Nanobody variants against a putative Se/S carrier protein-like domain

The target is a putative Se/S carrier protein-like domain-containing protein from a Clostridiaceae bacterium.

Target sequence: MEYLIIVFDTTGFAMQAESFFKTKLIKYEIMPTPREISLSCGISIRLDSSNLDFLIECIRGNKIHVKDIFEAVGVGTSRKIKKLDIKIC

Starting nanobody, numbered sequentially: QVQLQESGGGLVQAGGSLRLSCAASGGTDSLRTMAWFRQAPGKAREFAAGIRLISKGTDYEDSVKGRFTISRDNAKNTMYLQMNSLKPEDTAVYYCAAAEGYILAGKYRVEDFDYWGKGTQVTVSS

Backbone model:
Amino acid sequence: MEYLIIVFDTTGFAMQAESFFKTKLIKYEIMPTPREISLSCGISIRLDSSNLDFLIECIRGNKIHVKDIFEAVGVGTSRKIKKLDIKIC
Amino acid sequence: QVQLQESGGGLVQAGGSLRLSCAASGGTDSLRTMAWFRQAPGKAREFAAGIRLISKGTDYEDSVKGRFTISRDNAKNTMYLQMNSLKPEDTAVYYCAAAEGYILAGKYRVEDFDYWGKGTQVTVSS
Repeated sequence: MEYLIIVFDTTGFAMQAESFFKTKLIKYEIMPTPREISLSCGISIRLDSSNLDFLIECIRGNKIHVKDIFEAVGVGTSRKIKKLDIKIC
Repeated sequence: QVQLQESGGGLVQAGGSLRLSCAASGGTDSLRTMAWFRQAPGKAREFAAGIRLISKGTDYEDSVKGRFTISRDNAKNTMYLQMNSLKPEDTAVYYCAAAEGYILAGKYRVEDFDYWGKGTQVTVSS
């Protein structure tokens, strides 16, 4: 199972992104930020991997303000999380 | 570590079709973008078609759009380029390229790619 985890600098940016995804009818889930990414509690958004190009375009267009995007593969204790190296030209 | 091997090139008459394959092996789990580049005689190596492996989004150089289709079989770690309505100006060496970076651009550059195949010759006669 592959999915995206979006992390934010503030709760406000997370709520803004959630509202935007809801308006665009994007399937999303609110989740606690994984401990692999941050030891502090925080709010992250989970998206299906097919949304990655749309997500990047939204960031580039300043529709949402994202700190980092991670890809997640696997479930439970086998889950691996990797920060995406995204190049926008 | 990552190795790319092209196949499927050859000689074809104008208007014909060819299907190129690029088999990837080695540490392919790290790959995020793959592409086909081509180099015509006396010209620089230039982007033809690209595919992003997470979203499965694709991009095409304008002169091949509508005629070429890039795709990937994840189970076989193989990328394909279906080339239809071939023209003499499509004559070139076609290179498979792969990158660990996730590249979202309308135009891909040679320096953005980490791994390259040896190329396969496509010759389109009139």

Every structure and binding effect described here is predicted by computation, not measured.

1. Problem: What does p.Ile103Val+p.Arg109Tyr do to the starting nanobody, the first baseline? Solution: It brings a predicted loss. In the baseline's CDR3, Ile103 rests against target Lys87 and Arg109 grazes target Cys89. Valine may offer too little surface to the lysine, but the variant cannot be placed reliably and neither substitution is isolated.

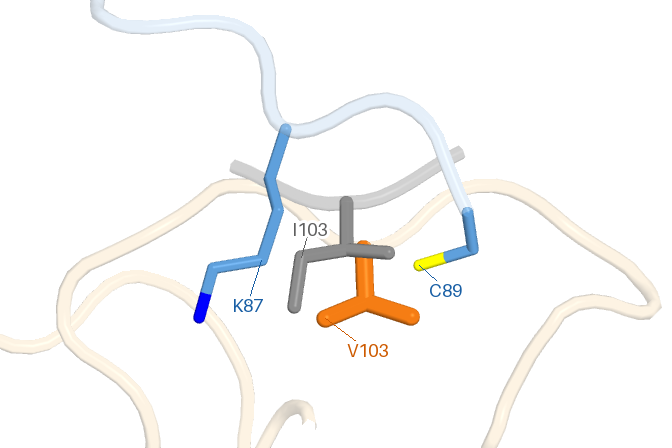
p.Ile103Val near target Lys87 and Cys89, with the old side chain gray, the new one orange and target residues blue. Dashes in these pictures mark polar contacts in a single prediction; the text goes by what most predictions agree on, which may be fewer bonds.

2. Problem: How does p.Tyr102His fare in CDR3? Solution: It ranks worse. Tyr102 lies against target Leu52 and Ile56, hydrogen-bonds to Asp53, and pairs its backbone with those of Asp85 and Lys87. The smaller, more polar histidine probably suits this hydrophobic patch less well, though its pose is uncertain.

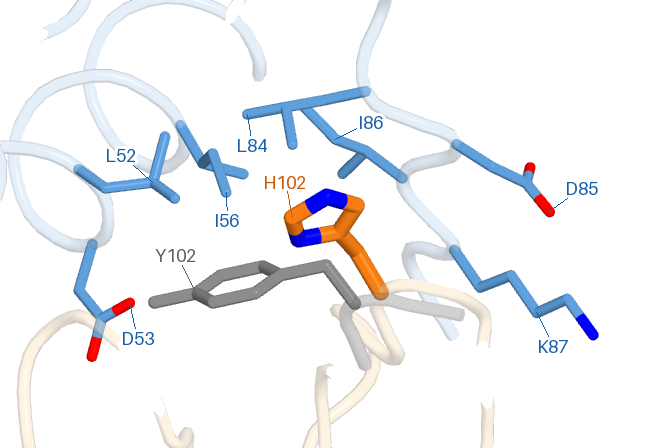
p.Tyr102His overlaid on the earlier pose, near target Leu52, Asp53 and Ile56.

3. Problem: What follows from p.Ile54Ser+p.Tyr102Trp? Solution: Predicted affinity is much lower. Ile54, in CDR2, contacts target Leu52, Glu71 and Leu84. Serine removes hydrophobic bulk there, while tryptophan may fit the tyrosine's site poorly. No dependable pose emerges to test either idea.

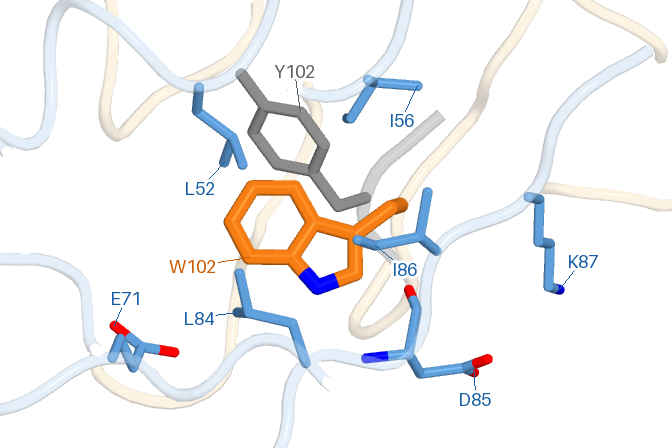
p.Tyr102Trp overlaid on the earlier pose, near target Leu52, Ile56 and Leu84.

4. Problem: What is the effect of p.Ile54Leu+p.Ser55Lys+p.Tyr102Arg? Solution: The predicted loss is large, and the complex is not modelled with confidence. The variant reshapes Ile54, removes the CDR2 Ser55 hydroxyl that bonds to target Asp53, and replaces a ring on a hydrophobic patch with a charge. Any of these could contribute.

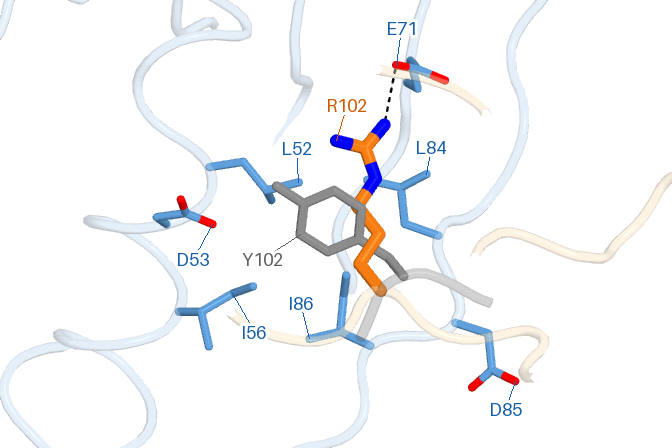
p.Tyr102Arg near target Leu52, Asp53 and Ile56.

5. Problem: How does p.Tyr102Ile compare with the baseline? Solution: It is expected to be a much weaker binder. Its placement is unreliable, but hydrophobicity alone seems insufficient beside target Leu52 and Ile56. Tyrosine's flat shape, reach or hydroxyl probably matters too.

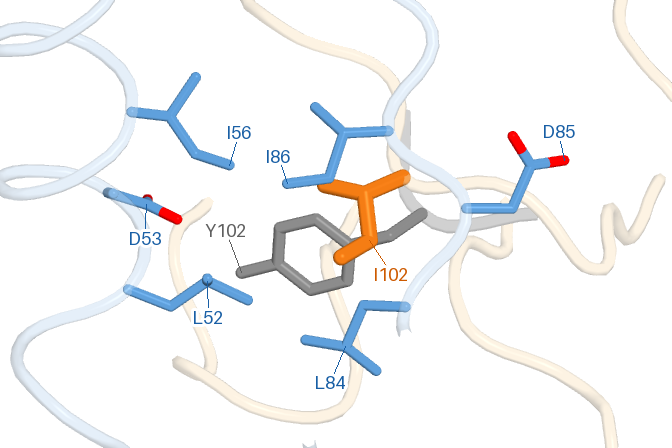
p.Tyr102Ile near target Leu52, Asp53 and Ile56.

6. Problem: What does p.Gly101Ala do in CDR3? Solution: It is predicted to boost binding and becomes the baseline. Gly101 only brushes target Asp85, whereas alanine also brushes Lys87. Binder Leu104 gains a backbone hydrogen bond with target Cys89, and binder Asp112 forms a salt bridge with target Lys87, although binder Arg109 also nears that positive charge. Alanine, being less flexible, may steady the loop.

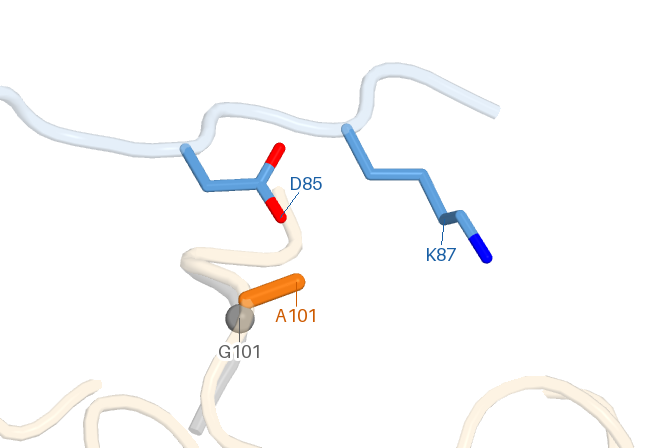
p.Gly101Ala near target Asp85 and Lys87.

7. Problem: How does p.Lys56Gly+p.Leu104Tyr+p.Ala105Gly perform? Solution: It gives a predicted gain and is carried forward. Tyr104 keeps leucine's contacts with target Asp53, Ile56 and Glu57, reaches Arg60, and hydrogen-bonds to Glu57. A ring with a polar tip plausibly suits this partly charged helix, though the credit cannot be divided. Gly105 eases off target Cys89, and binder position 56 makes no lasting contact either way. Binder Ala101 settles against target Lys87, while binder Arg109 moves clear of it.

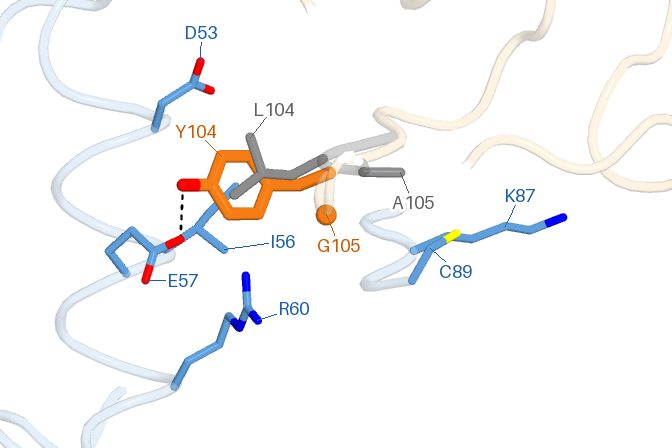
p.Leu104Tyr+p.Ala105Gly near target Asp53, Ile56, Glu57, Arg60 and Cys89.

8. Problem: What happens with p.Asp29Ser in CDR1? Solution: Predicted affinity is essentially unchanged, so the baseline stays. Neither residue engages the target consistently, which probably explains why removing the charge matters little.

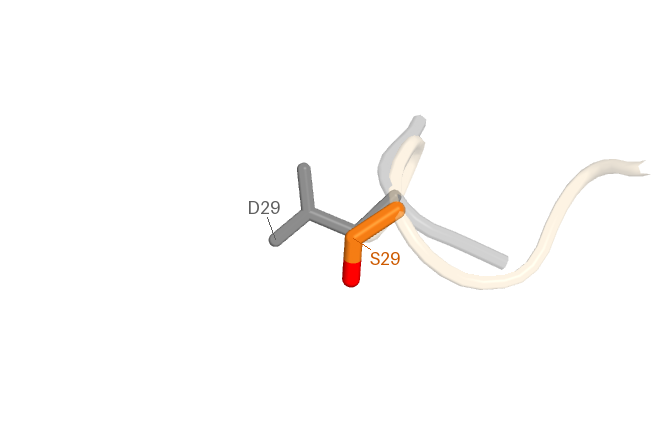
p.Asp29Ser, with no target residue close enough to draw.

9. Problem: What comes of p.Ile54Val+p.Tyr104Asn? Solution: It ranks far worse. Ile54 now touches target Ser49, Leu52, Glu71 and Leu84, but valine reaches only Leu52. Asn104 keeps the backbone bonds, touches target Ile56 and hydrogen-bonds to Asp53, yet loses Glu57 and Arg60. Reduced coverage at either position could be responsible.

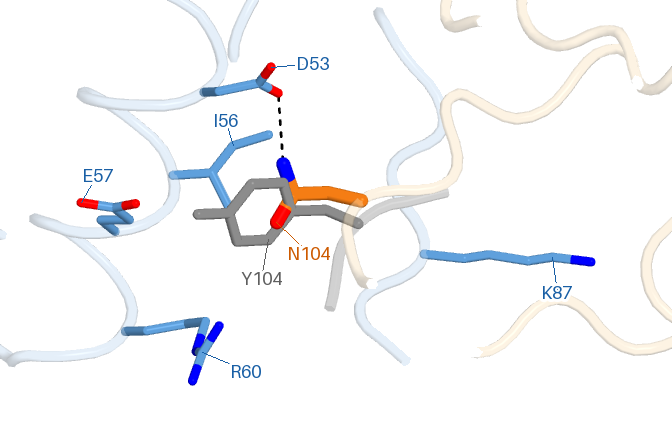
p.Tyr104Asn near target Asp53, Ile56, Glu57 and Arg60.

10. Problem: How does p.Lys107Gly+p.Phe113Leu in CDR3 compare? Solution: Predicted affinity is higher, making this the baseline. Binder position 107 skims target Cys89 before and after, and position 113 has no steady contact, so the effect may be indirect. Binder Ala101, Ile103 and Tyr104 gain contacts with target Asp85, Lys87 and Asp53 respectively, the last a hydrogen bond. Meanwhile binder Arg32 loses its salt bridge to target Glu71, and binder Ile54 leaves target Leu52 and Leu84.

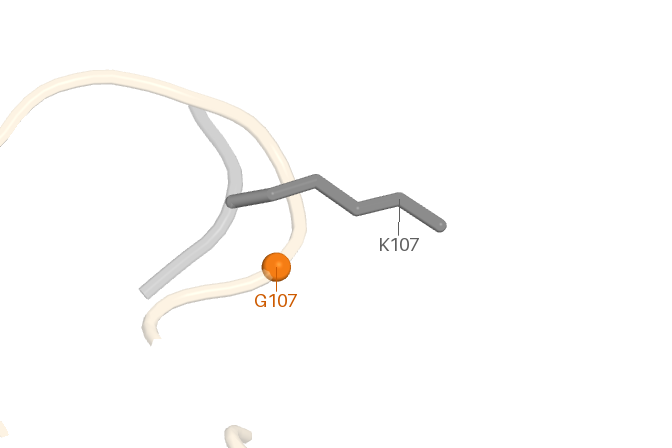
p.Lys107Gly with the old binder overlaid on the new pose, and no target residue close enough to draw.

11. Problem: What does p.Ser55Asn+p.Tyr102Arg change? Solution: It is predicted to diminish binding sharply. The pose shifts, and Asn55 bonds to the backbone of target Val66 instead of to Asp53. Tyr102, by now against target Leu52, Leu84 and Ile86, gives way to an arginine that bonds to Asn62 and the backbones of Ile59 and Ile88. Binder Arg52 loses its salt bridge with target Asp53. The new polar contacts apparently cannot replace the original anchors.

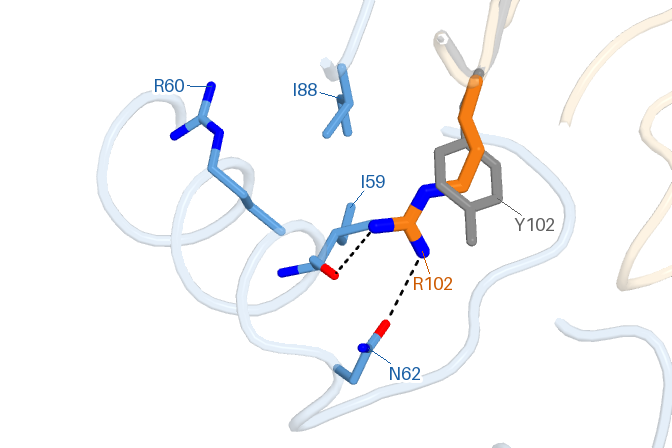
p.Tyr102Arg with the old binder overlaid on the new pose, near target Ile59, Arg60, Asn62 and Ile88.

12. Problem: What is the result of p.Ile103Ser? Solution: A large predicted loss follows. Isoleucine lies against target Lys87, while serine merely grazes Lys87 and Cys89. Binder Tyr104 also loses its hold on target Ile86 and its hydrogen bond to Asp53. Lysine's long hydrocarbon stem probably favors a sizable hydrophobic partner, consistent with the valine in variant 1.

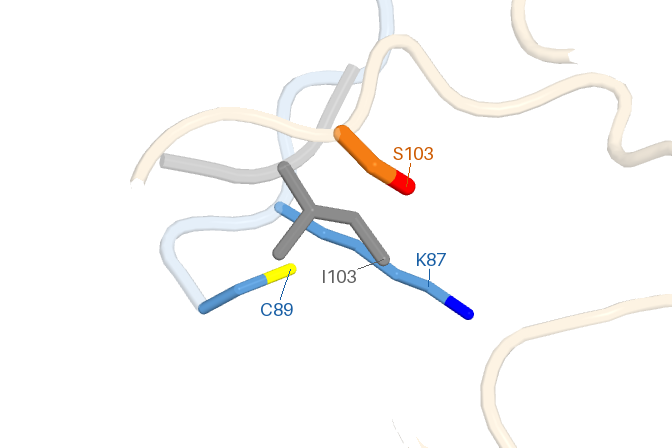
p.Ile103Ser near target Lys87 and Cys89.

13. Problem: Where does p.Tyr104Leu+p.Gly105Ser+p.Gly107Lys stand? Solution: It ranks far below the baseline. Leu104 retains backbone pairing and reaches target Glu57 and Arg60, but lacks tyrosine's Asp53 hydrogen bond and Ile86 contact. Ser105 presses against target Cys89, and Lys107 finds no stable partner. Binder Ala101 and Ile103 lose contacts too, suggesting that the substitutions together unsettle CDR3.

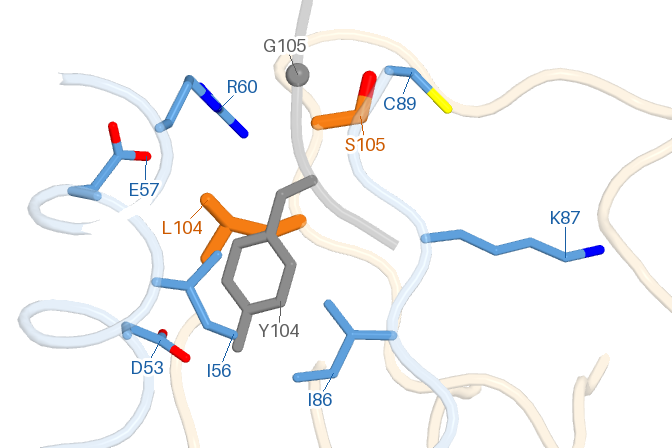
p.Tyr104Leu+p.Gly105Ser near target Asp53, Ile56, Ile86 and Cys89.

14. Problem: How does p.Ser55Thr+p.Gly106Gln+p.Tyr108Glu fare? Solution: Predicted affinity is far lower. Thr55 keeps the hydrogen bond to target Asp53 and sits snugly against it. Gln106 loses glycine's faint contact with target Arg60 and Cys89, Glu108 skims Cys89 as tyrosine does, and binder Ile103 slips off target Lys87. These modest changes do not readily explain so large a drop.

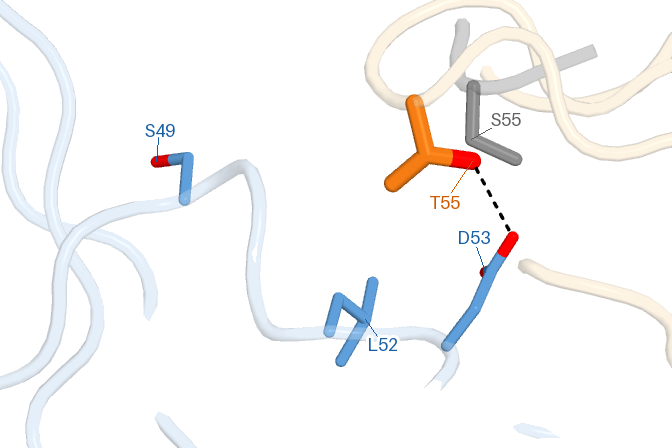
p.Ser55Thr near target Ser49, Leu52 and Asp53.

15. Problem: What does p.Arg52Gly+p.Tyr102Phe do? Solution: The variant is expected to be a far weaker binder. Glycine abolishes the salt bridge from CDR2 Arg52 to target Asp53. Phe102 preserves tyrosine's packing and backbone bonds and also touches target Met1. The missing salt bridge is the likelier cause, though neither substitution is tested alone.

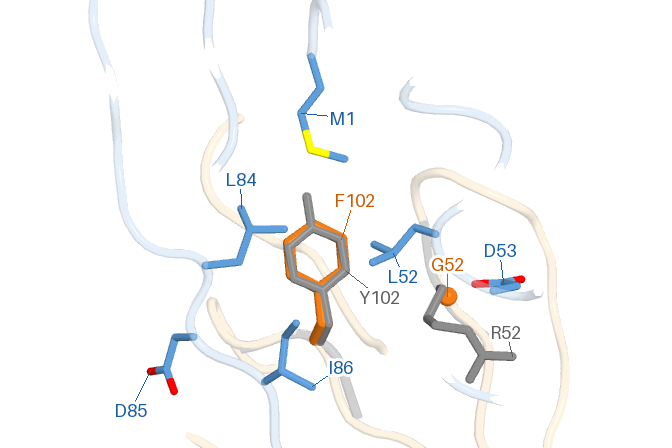
p.Tyr102Phe+p.Arg52Gly near target Leu52, Asp53, Leu84 and Ile86.

16. Problem: What is the effect of p.Tyr104Asp? Solution: It is predicted to diminish binding greatly, and no trustworthy pose results. Tyrosine covers target Ile56 and Ile86 and hydrogen-bonds to Asp53. Aspartate probably covers too little and brings a repelling charge near target Asp53 and Glu57.

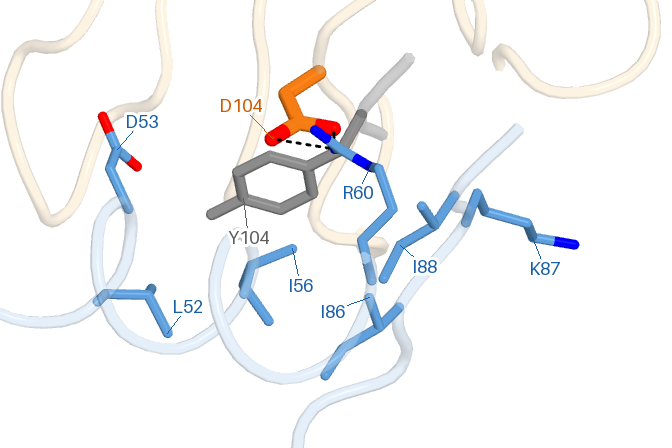
p.Tyr104Asp near target Asp53, Ile56 and Ile86.

The best design is variant 10, which ranks far better than the start and has a confidently predicted interface. It carries p.Lys56Gly+p.Gly101Ala+p.Leu104Tyr+p.Ala105Gly+p.Lys107Gly+p.Phe113Leu.

Final sequence: QVQLQESGGGLVQAGGSLRLSCAASGGTDSLRTMAWFRQAPGKAREFAAGIRLISGGTDYEDSVKGRFTISRDNAKNTMYLQMNSLKPEDTAVYYCAAAEAYIYGGGYRVEDLDYWGKGTQVTVSS

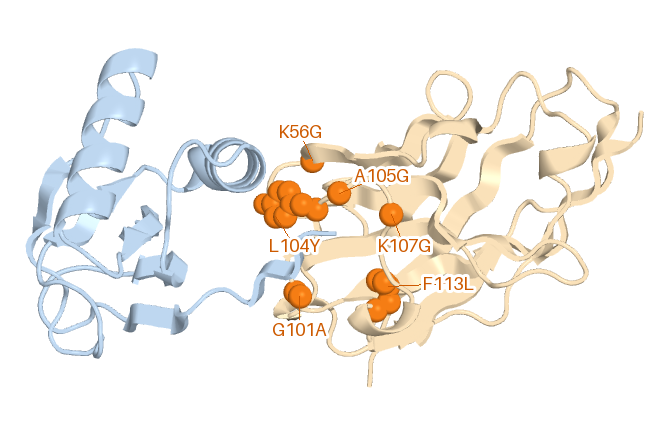
The final complex, with the target pale blue, the binder pale orange and side chains that differ from the start as orange spheres.

The predictions favor a CDR3 that pairs its backbone with target Asp85, Lys87 and Cys89, along the terminal strand and the loop after it. Binder position 102 does best with tyrosine, covering target Leu52, Leu84 and Ile86. So does position 104, covering target Ile56 and Ile86 and bonding to Asp53. Target Lys87 is best flanked by the binder's small Ala101, hydrophobic Ile103 and acidic Asp112. From CDR2, the positive Arg52 and the Ser55 hydroxyl hold target Asp53.

The predictions argue against smaller or charged residues at binder positions 102 and 104, and against shortening Ile103. More tentatively, since the evidence comes from combined substitutions, they disfavor removing Arg52, shrinking Ile54, or adding side chains to the glycines at 105 to 107.